# Side-chain replacements in a nanobody against a gluconate 2-dehydrogenase subunit 3 family protein

The target was a gluconate 2-dehydrogenase subunit 3 family protein from Pseudomonadota.

Target sequence: MSNEPLTALECSVLDRLADTLIPPARDAICASQAGVSGPLLVQAETYAPDLPGRLRAVVSEATGIEPAAALTALKLRDSAAYDAFCETIAAIYFLSPQVRATIGFAGREPKPARVEVSDLEDLLMPVLEAGFAPRAV

Starting nanobody, numbered sequentially: QVQLVESGGGLVQAGGTLKLSCAASGSVSSAQLMAWYRQAPGKQRELVASIIAGIVTDYADSVKGRFTISKDNAENTLYLRMNSLKPEDTAVYYCKAVRISDPRWYEYWGQGTQVTVSS

In silico complex, binder last:
Amino acid sequence: MSNEPLTALECSVLDRLADTLIPPARDAICASQAGVSGPLLVQAETYAPDLPGRLRAVVSEATGIEPAAALTALKLRDSAAYDAFCETIAAIYFLSPQVRATIGFAGREPKPARVEVSDLEDLLMPVLEAGFAPRAV
Amino acid sequence: QVQLVESGGGLVQAGGTLKLSCAASGSVSSAQLMAWYRQAPGKQRELVASIIAGIVTDYADSVKGRFTISKDNAENTLYLRMNSLKPEDTAVYYCKAVRISDPRWYEYWGQGTQVTVSS
């Protein structure tokens, strides 16, 4: 049940957090206007079905708190979780063709990768490699 | 300090294959959007291929089916495998990374690697 869709309240909190990270700029829409808690989140879930639960973990801690203060507290409390949240929001944001056009990235709309095939390869490759130390370094 | 370093360019006959690498270090190693661009003499720089979060790929129509973008997260390296190369693929190829971090985004470019395809 942790991966149930976000509620309207949870989406509102998510949008305020995301807009703190990616506010409006001269040539770029903010995260909420791009649809980070809406259509882009639905699209992102096709690649990462556990995404609602991961976002909810951050959103629940931030509910009722000023967004910038919540993000600062998260960074201080758990910098790895803060970084993961920022990277997740950025990845969802970049799914927008409008956003990509703004930053000089023109091309076809992204299509879902072969998620099932790519996911299996990603899962198997780390397991196969994790048994040995990297030779680099 | 240079955070993106391309390699793998060179001279190749039409129909040949090359694999470009872009080693990422520092803050760009976790960039969420990475891409290959190219610029032929006298032309504007153009997008060749992109990858979001190491998973979602997109390609320019002119290279679709011939080029493959991928990222090795363990080595922090972006790749472009180029098959069935044509003389019109001759260009300097650039690696680009875009990262959003606290609280703005940053755009990074490599210095480029030359690919020359002879007929």

All structures and binding outcomes were computational predictions, and none was measured.

## D58G

The model suggested that D58G lowered affinity relative to the starting design, the first template. D58 in CDR2 had no persistent target contact, yet the glycine candidate could not be placed reliably. The contacts did not explain the loss.

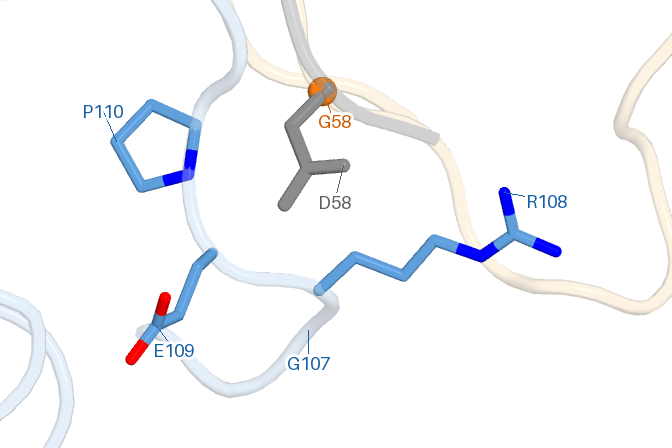
D58G near target G107, R108, E109 and P110, with the old side chain gray, the new one orange and target residues blue. Dashes in these pictures mark polar contacts in a single prediction; only those that persist from model to model count as bonds in the text.

## I55V

I55V made predicted binding no different. Both side chains at this CDR2 position only grazed target Y47, so the deleted methyl group probably contributed little. The binder moved, and the template was kept.

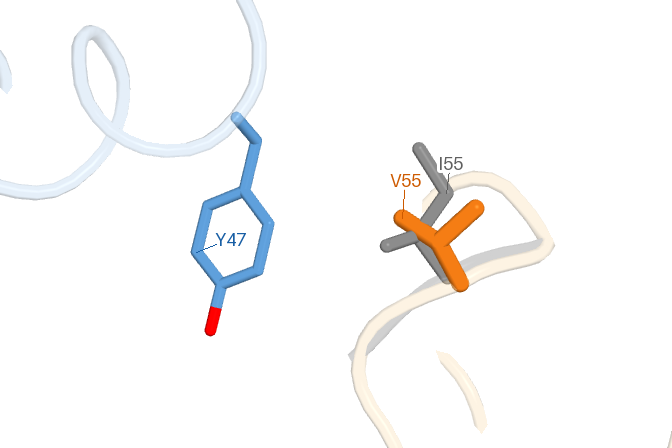
I55V beside target Y47.

## S50Y

S50Y was evaluated computationally, and the call was neutral. The CDR2 serine had no consistent partner, whereas tyrosine lay against target R100 and hydrogen-bonded to it in an adjusted pose. These contacts brought no net benefit, and the replacement was dropped.

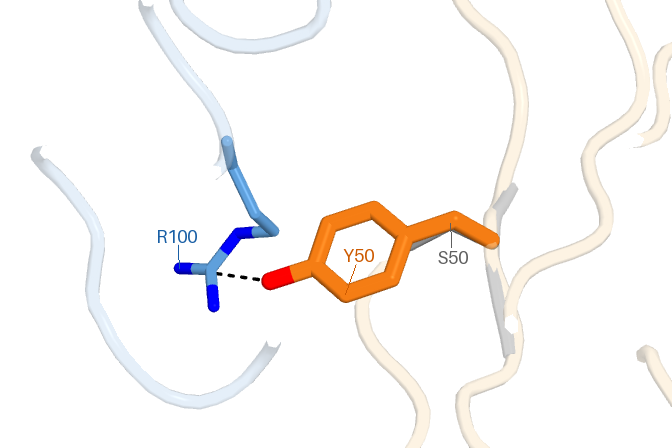
S50Y beside target R100.

## V98T

With V98T, the candidate was predicted to be on par with the template. Threonine resembles valine in shape and preserved this CDR3 position's contacts with target F94 and I103. The binder moved, and its Q32 left target E87. Valine was retained.

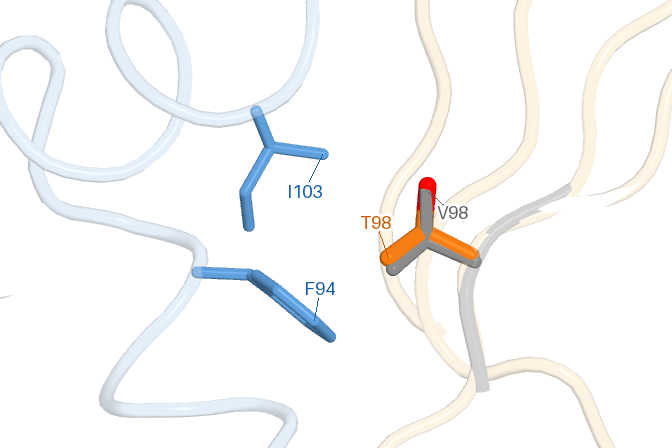
V98T with target F94 and I103.

## L33T + E107P

The model suggested that L33T + E107P left affinity far lower than before. L33 in CDR1 had rested on target F94, E107 in CDR3 had skimmed target I103, and the candidate had no reliable placement. Lost hydrophobic contact or proline's backbone constraint could have been responsible. Neither replacement was kept.

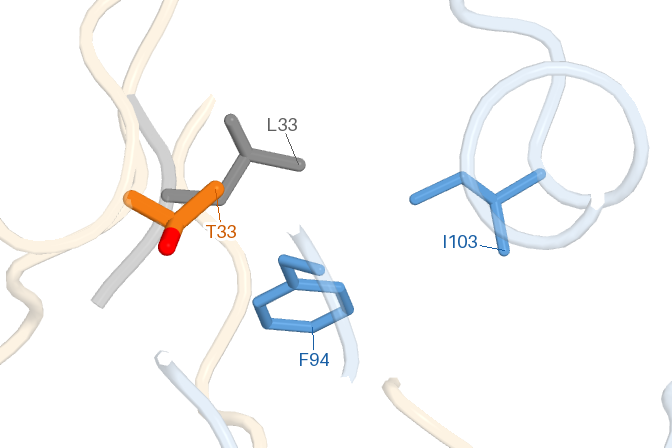
L33T with target F94 and I103.

## S30Q + K96N

S30Q + K96N left predicted binding essentially unchanged. CDR1 position 30 remained marginal to target E87, while asparagine lost the hydrogen bond from binder K96 to the target I103 backbone. New contacts may have compensated: binder L33 and A35 reached target F105, and binder D102 reached target L21. The template stood.

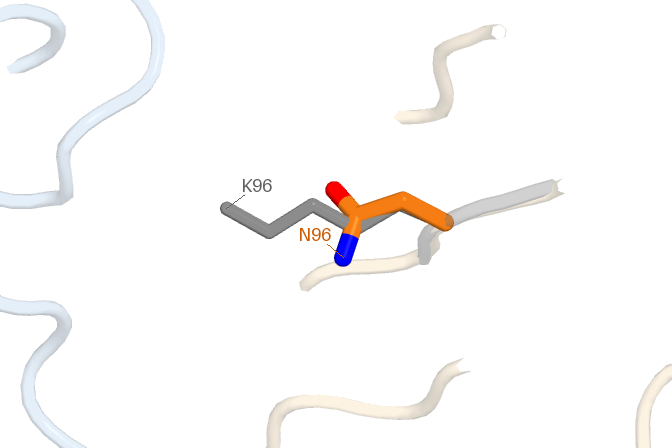
K96N, with no target residue close enough to draw.

## R99N + E107K

The computed call on R99N + E107K was neutral. These CDR3 positions lost their faint contacts with target E87 and I103, respectively, as binder L33, A35 and K96 moved against target F105. Neither original charge appeared essential, and the template was unchanged.

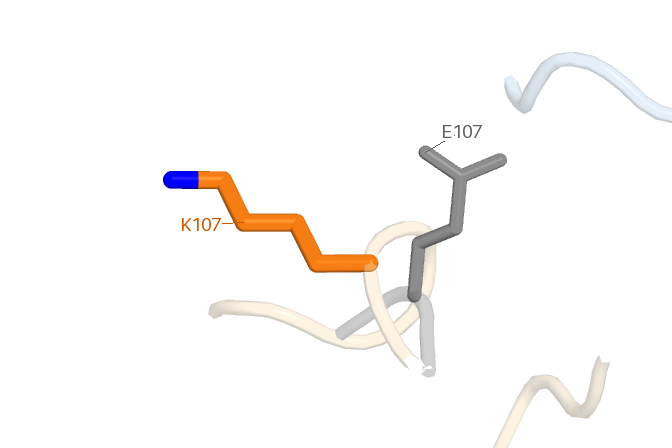
E107K, with no target residue close enough to draw.

## P103T

P103T gave a likely better binder, according to the model, and the candidate became the template. The CDR3 proline had brushed target T20, L21 and P23, and threonine brushed only the first two. In the altered pose, binder W105 gained contact with target F94, while binder Q32 left target E87. Removing the proline ring may have let the loop settle more favorably.

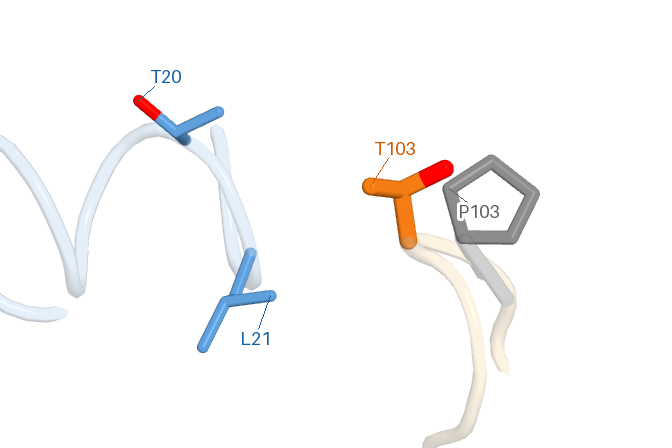
P103T beside target T20 and L21.

## I52V + Y106F

The model suggested that I52V + Y106F raised affinity, and both were carried forward. Valine in CDR2 kept isoleucine's contacts with target A91, F94 and L95. In CDR3, phenylalanine lost tyrosine's contact with target F132, while binder Q32 in CDR1 gained target A91. A smaller residue at 52 may have allowed a closer fit, but neither replacement was tested alone.

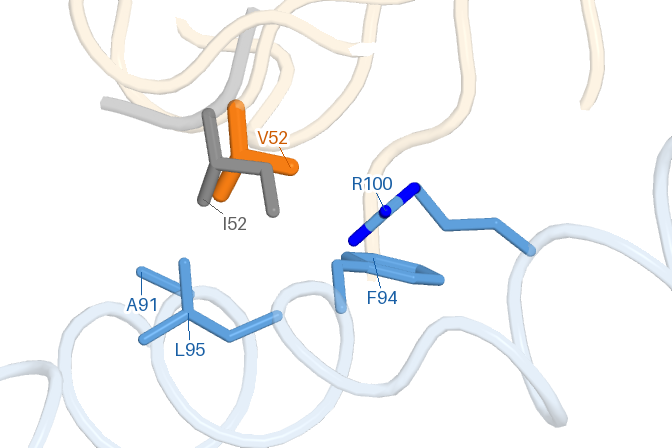
I52V among target A91, F94, L95 and R100.

## S50D + R99F

S50D + R99F made predicted binding much weaker and was discarded. In this template, binder S50 hydrogen-bonded to target R100, and aspartate formed a salt bridge instead. Position 99, previously unengaged, met target L124 as phenylalanine. The binder shifted, its W105 gaining target A28 and its Q32 losing target A91. These mostly plausible contacts did not explain so large a loss.

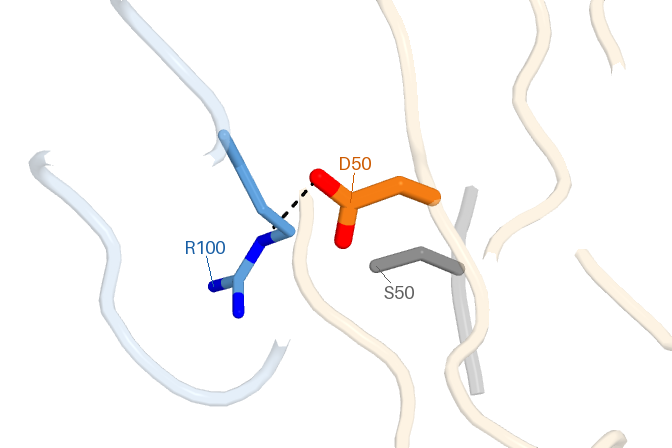
S50D beside target R100.

## L33S + W105H

The computed call on L33S + W105H was strongly unfavorable, and the template stood. Binder L33 had contacted target F94 and R100, and binder W105 had covered target Y93, F94 and I103. With both smaller and more polar, no dependable binding geometry emerged. Loss of hydrophobic cover around target F94 was a likely cause, although the two effects could not be separated.

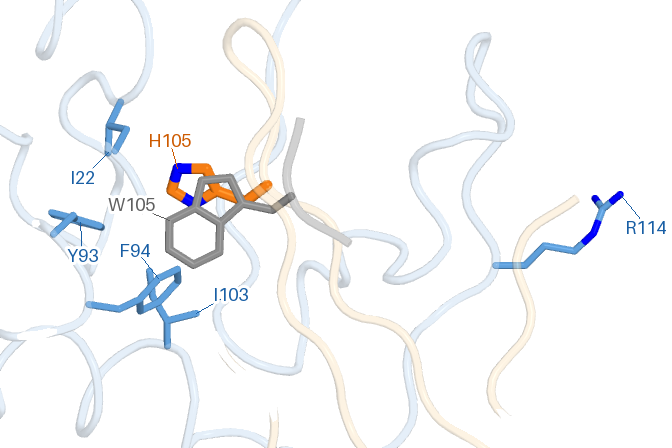
W105H with target I22, Y93, F94, I103 and R114.

## S30R + S50D

With S30R + S50D, the candidate was predicted to outperform the template, and it took over that role. Arginine gave the previously idle position 30 a salt bridge to target E87. Aspartate again exchanged serine's hydrogen bond for a salt bridge to target R100, and the binder repositioned. Complementary charges on both sides of the hydrophobic patch plausibly explained the gain. Because S50D was common to both candidates, the earlier loss with S50D + R99F probably arose from R99F or from that combination.

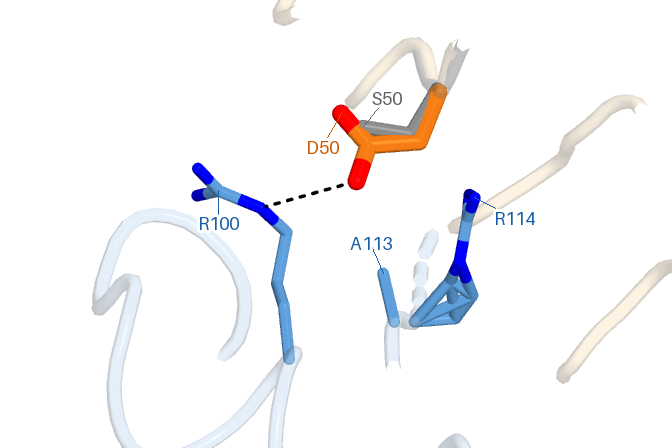
S50D with target R100, A113 and R114.

## V98S + S101A

The model suggested that V98S + S101A left affinity where it was. In a shifted pose, serine at 98 kept target F94 but lost target I103, and CDR3 position 101 remained unengaged. As with V98T, a small polar residue appeared tolerable at 98. Neither replacement was adopted.

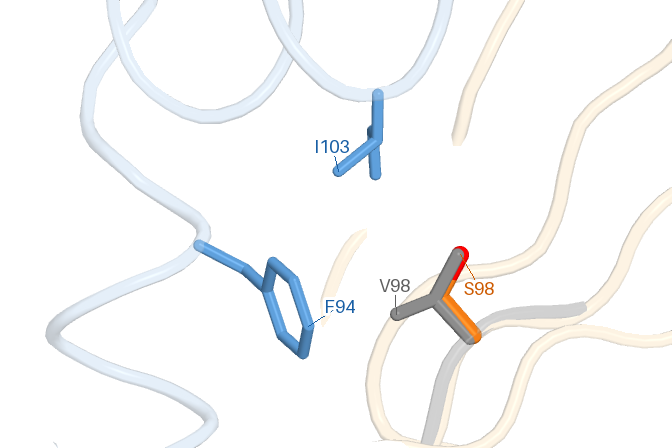
V98S with target F94 and I103.

## D50A

D50A made predicted binding weaker. The salt bridge to target R100 gave way to a glancing contact, and the binder moved. This single replacement supported a contribution from the aspartate, which was retained.

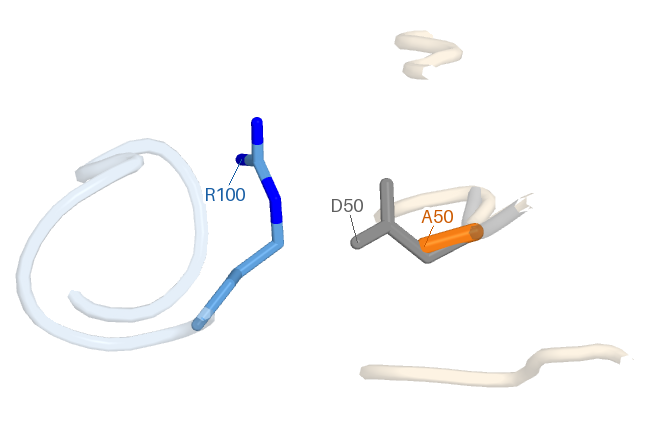
D50A beside target R100.

## D50S + T103G

D50S + T103G was evaluated computationally, and the call was unfavorable. The binder adopted a different pose, with serine only grazing target R100. Binder T103 had rested against target L21, whereas glycine merely brushed target L21 and P23. The lost salt bridge was consistent with the D50A result, though added loop flexibility may also have mattered. The template was kept.

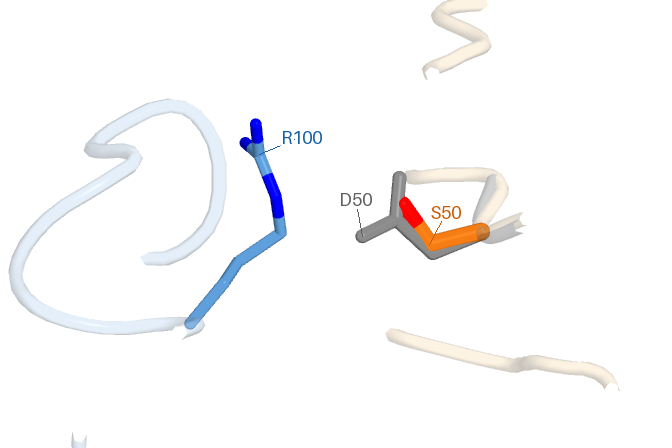
D50S beside target R100.

## Final design and target preferences

The best design carried S30R + S50D + I52V + P103T + Y106F. It was predicted to bind far better than the start, with a confidently modelled interface.

Final sequence: QVQLVESGGGLVQAGGTLKLSCAASGSVSRAQLMAWYRQAPGKQRELVADIVAGIVTDYADSVKGRFTISKDNAENTLYLRMNSLKPEDTAVYYCKAVRISDTRWFEYWGQGTQVTVSS

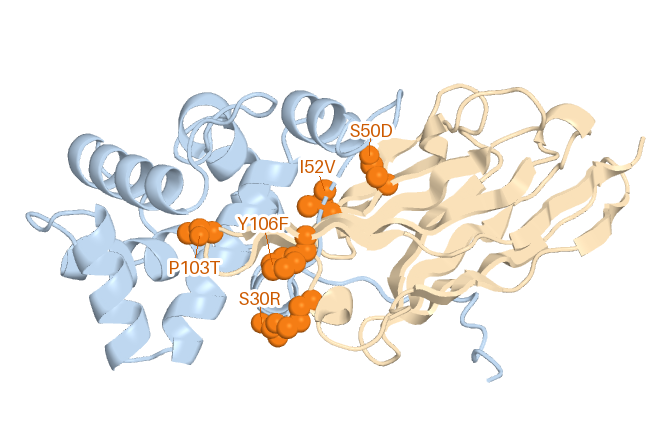
The final complex, with the target pale blue, the binder pale orange and side chains differing from the start as orange spheres.

The predictions favored hydrophobic cover of the helical target surface around F94, including A90, A91, Y93, L95 and I103. Binder L33, V52, V98, I100 and W105 supplied it, assisted by Q32, while binder I55 and V56 lay against target Y47. Position 52 suited a compact aliphatic residue, and position 98 tolerated small polar ones.

Around this core, the predictions favored complementary charge: aspartate at binder 50 facing target R100 and, although never tested alone, arginine at binder 30 facing target E87. In the final model, binder D58 also paired with target R100, and binder D102 engaged target K75 and Y82. Threonine was preferred to proline at binder 103, beside target L21.

The predictions argued against glycine at binder 58 and against removing the acid at 50 once it was in place. The largest losses accompanied small polar residues at 33, histidine at 105, proline at 107 and phenylalanine at 99, although each occurred only within a pair of replacements.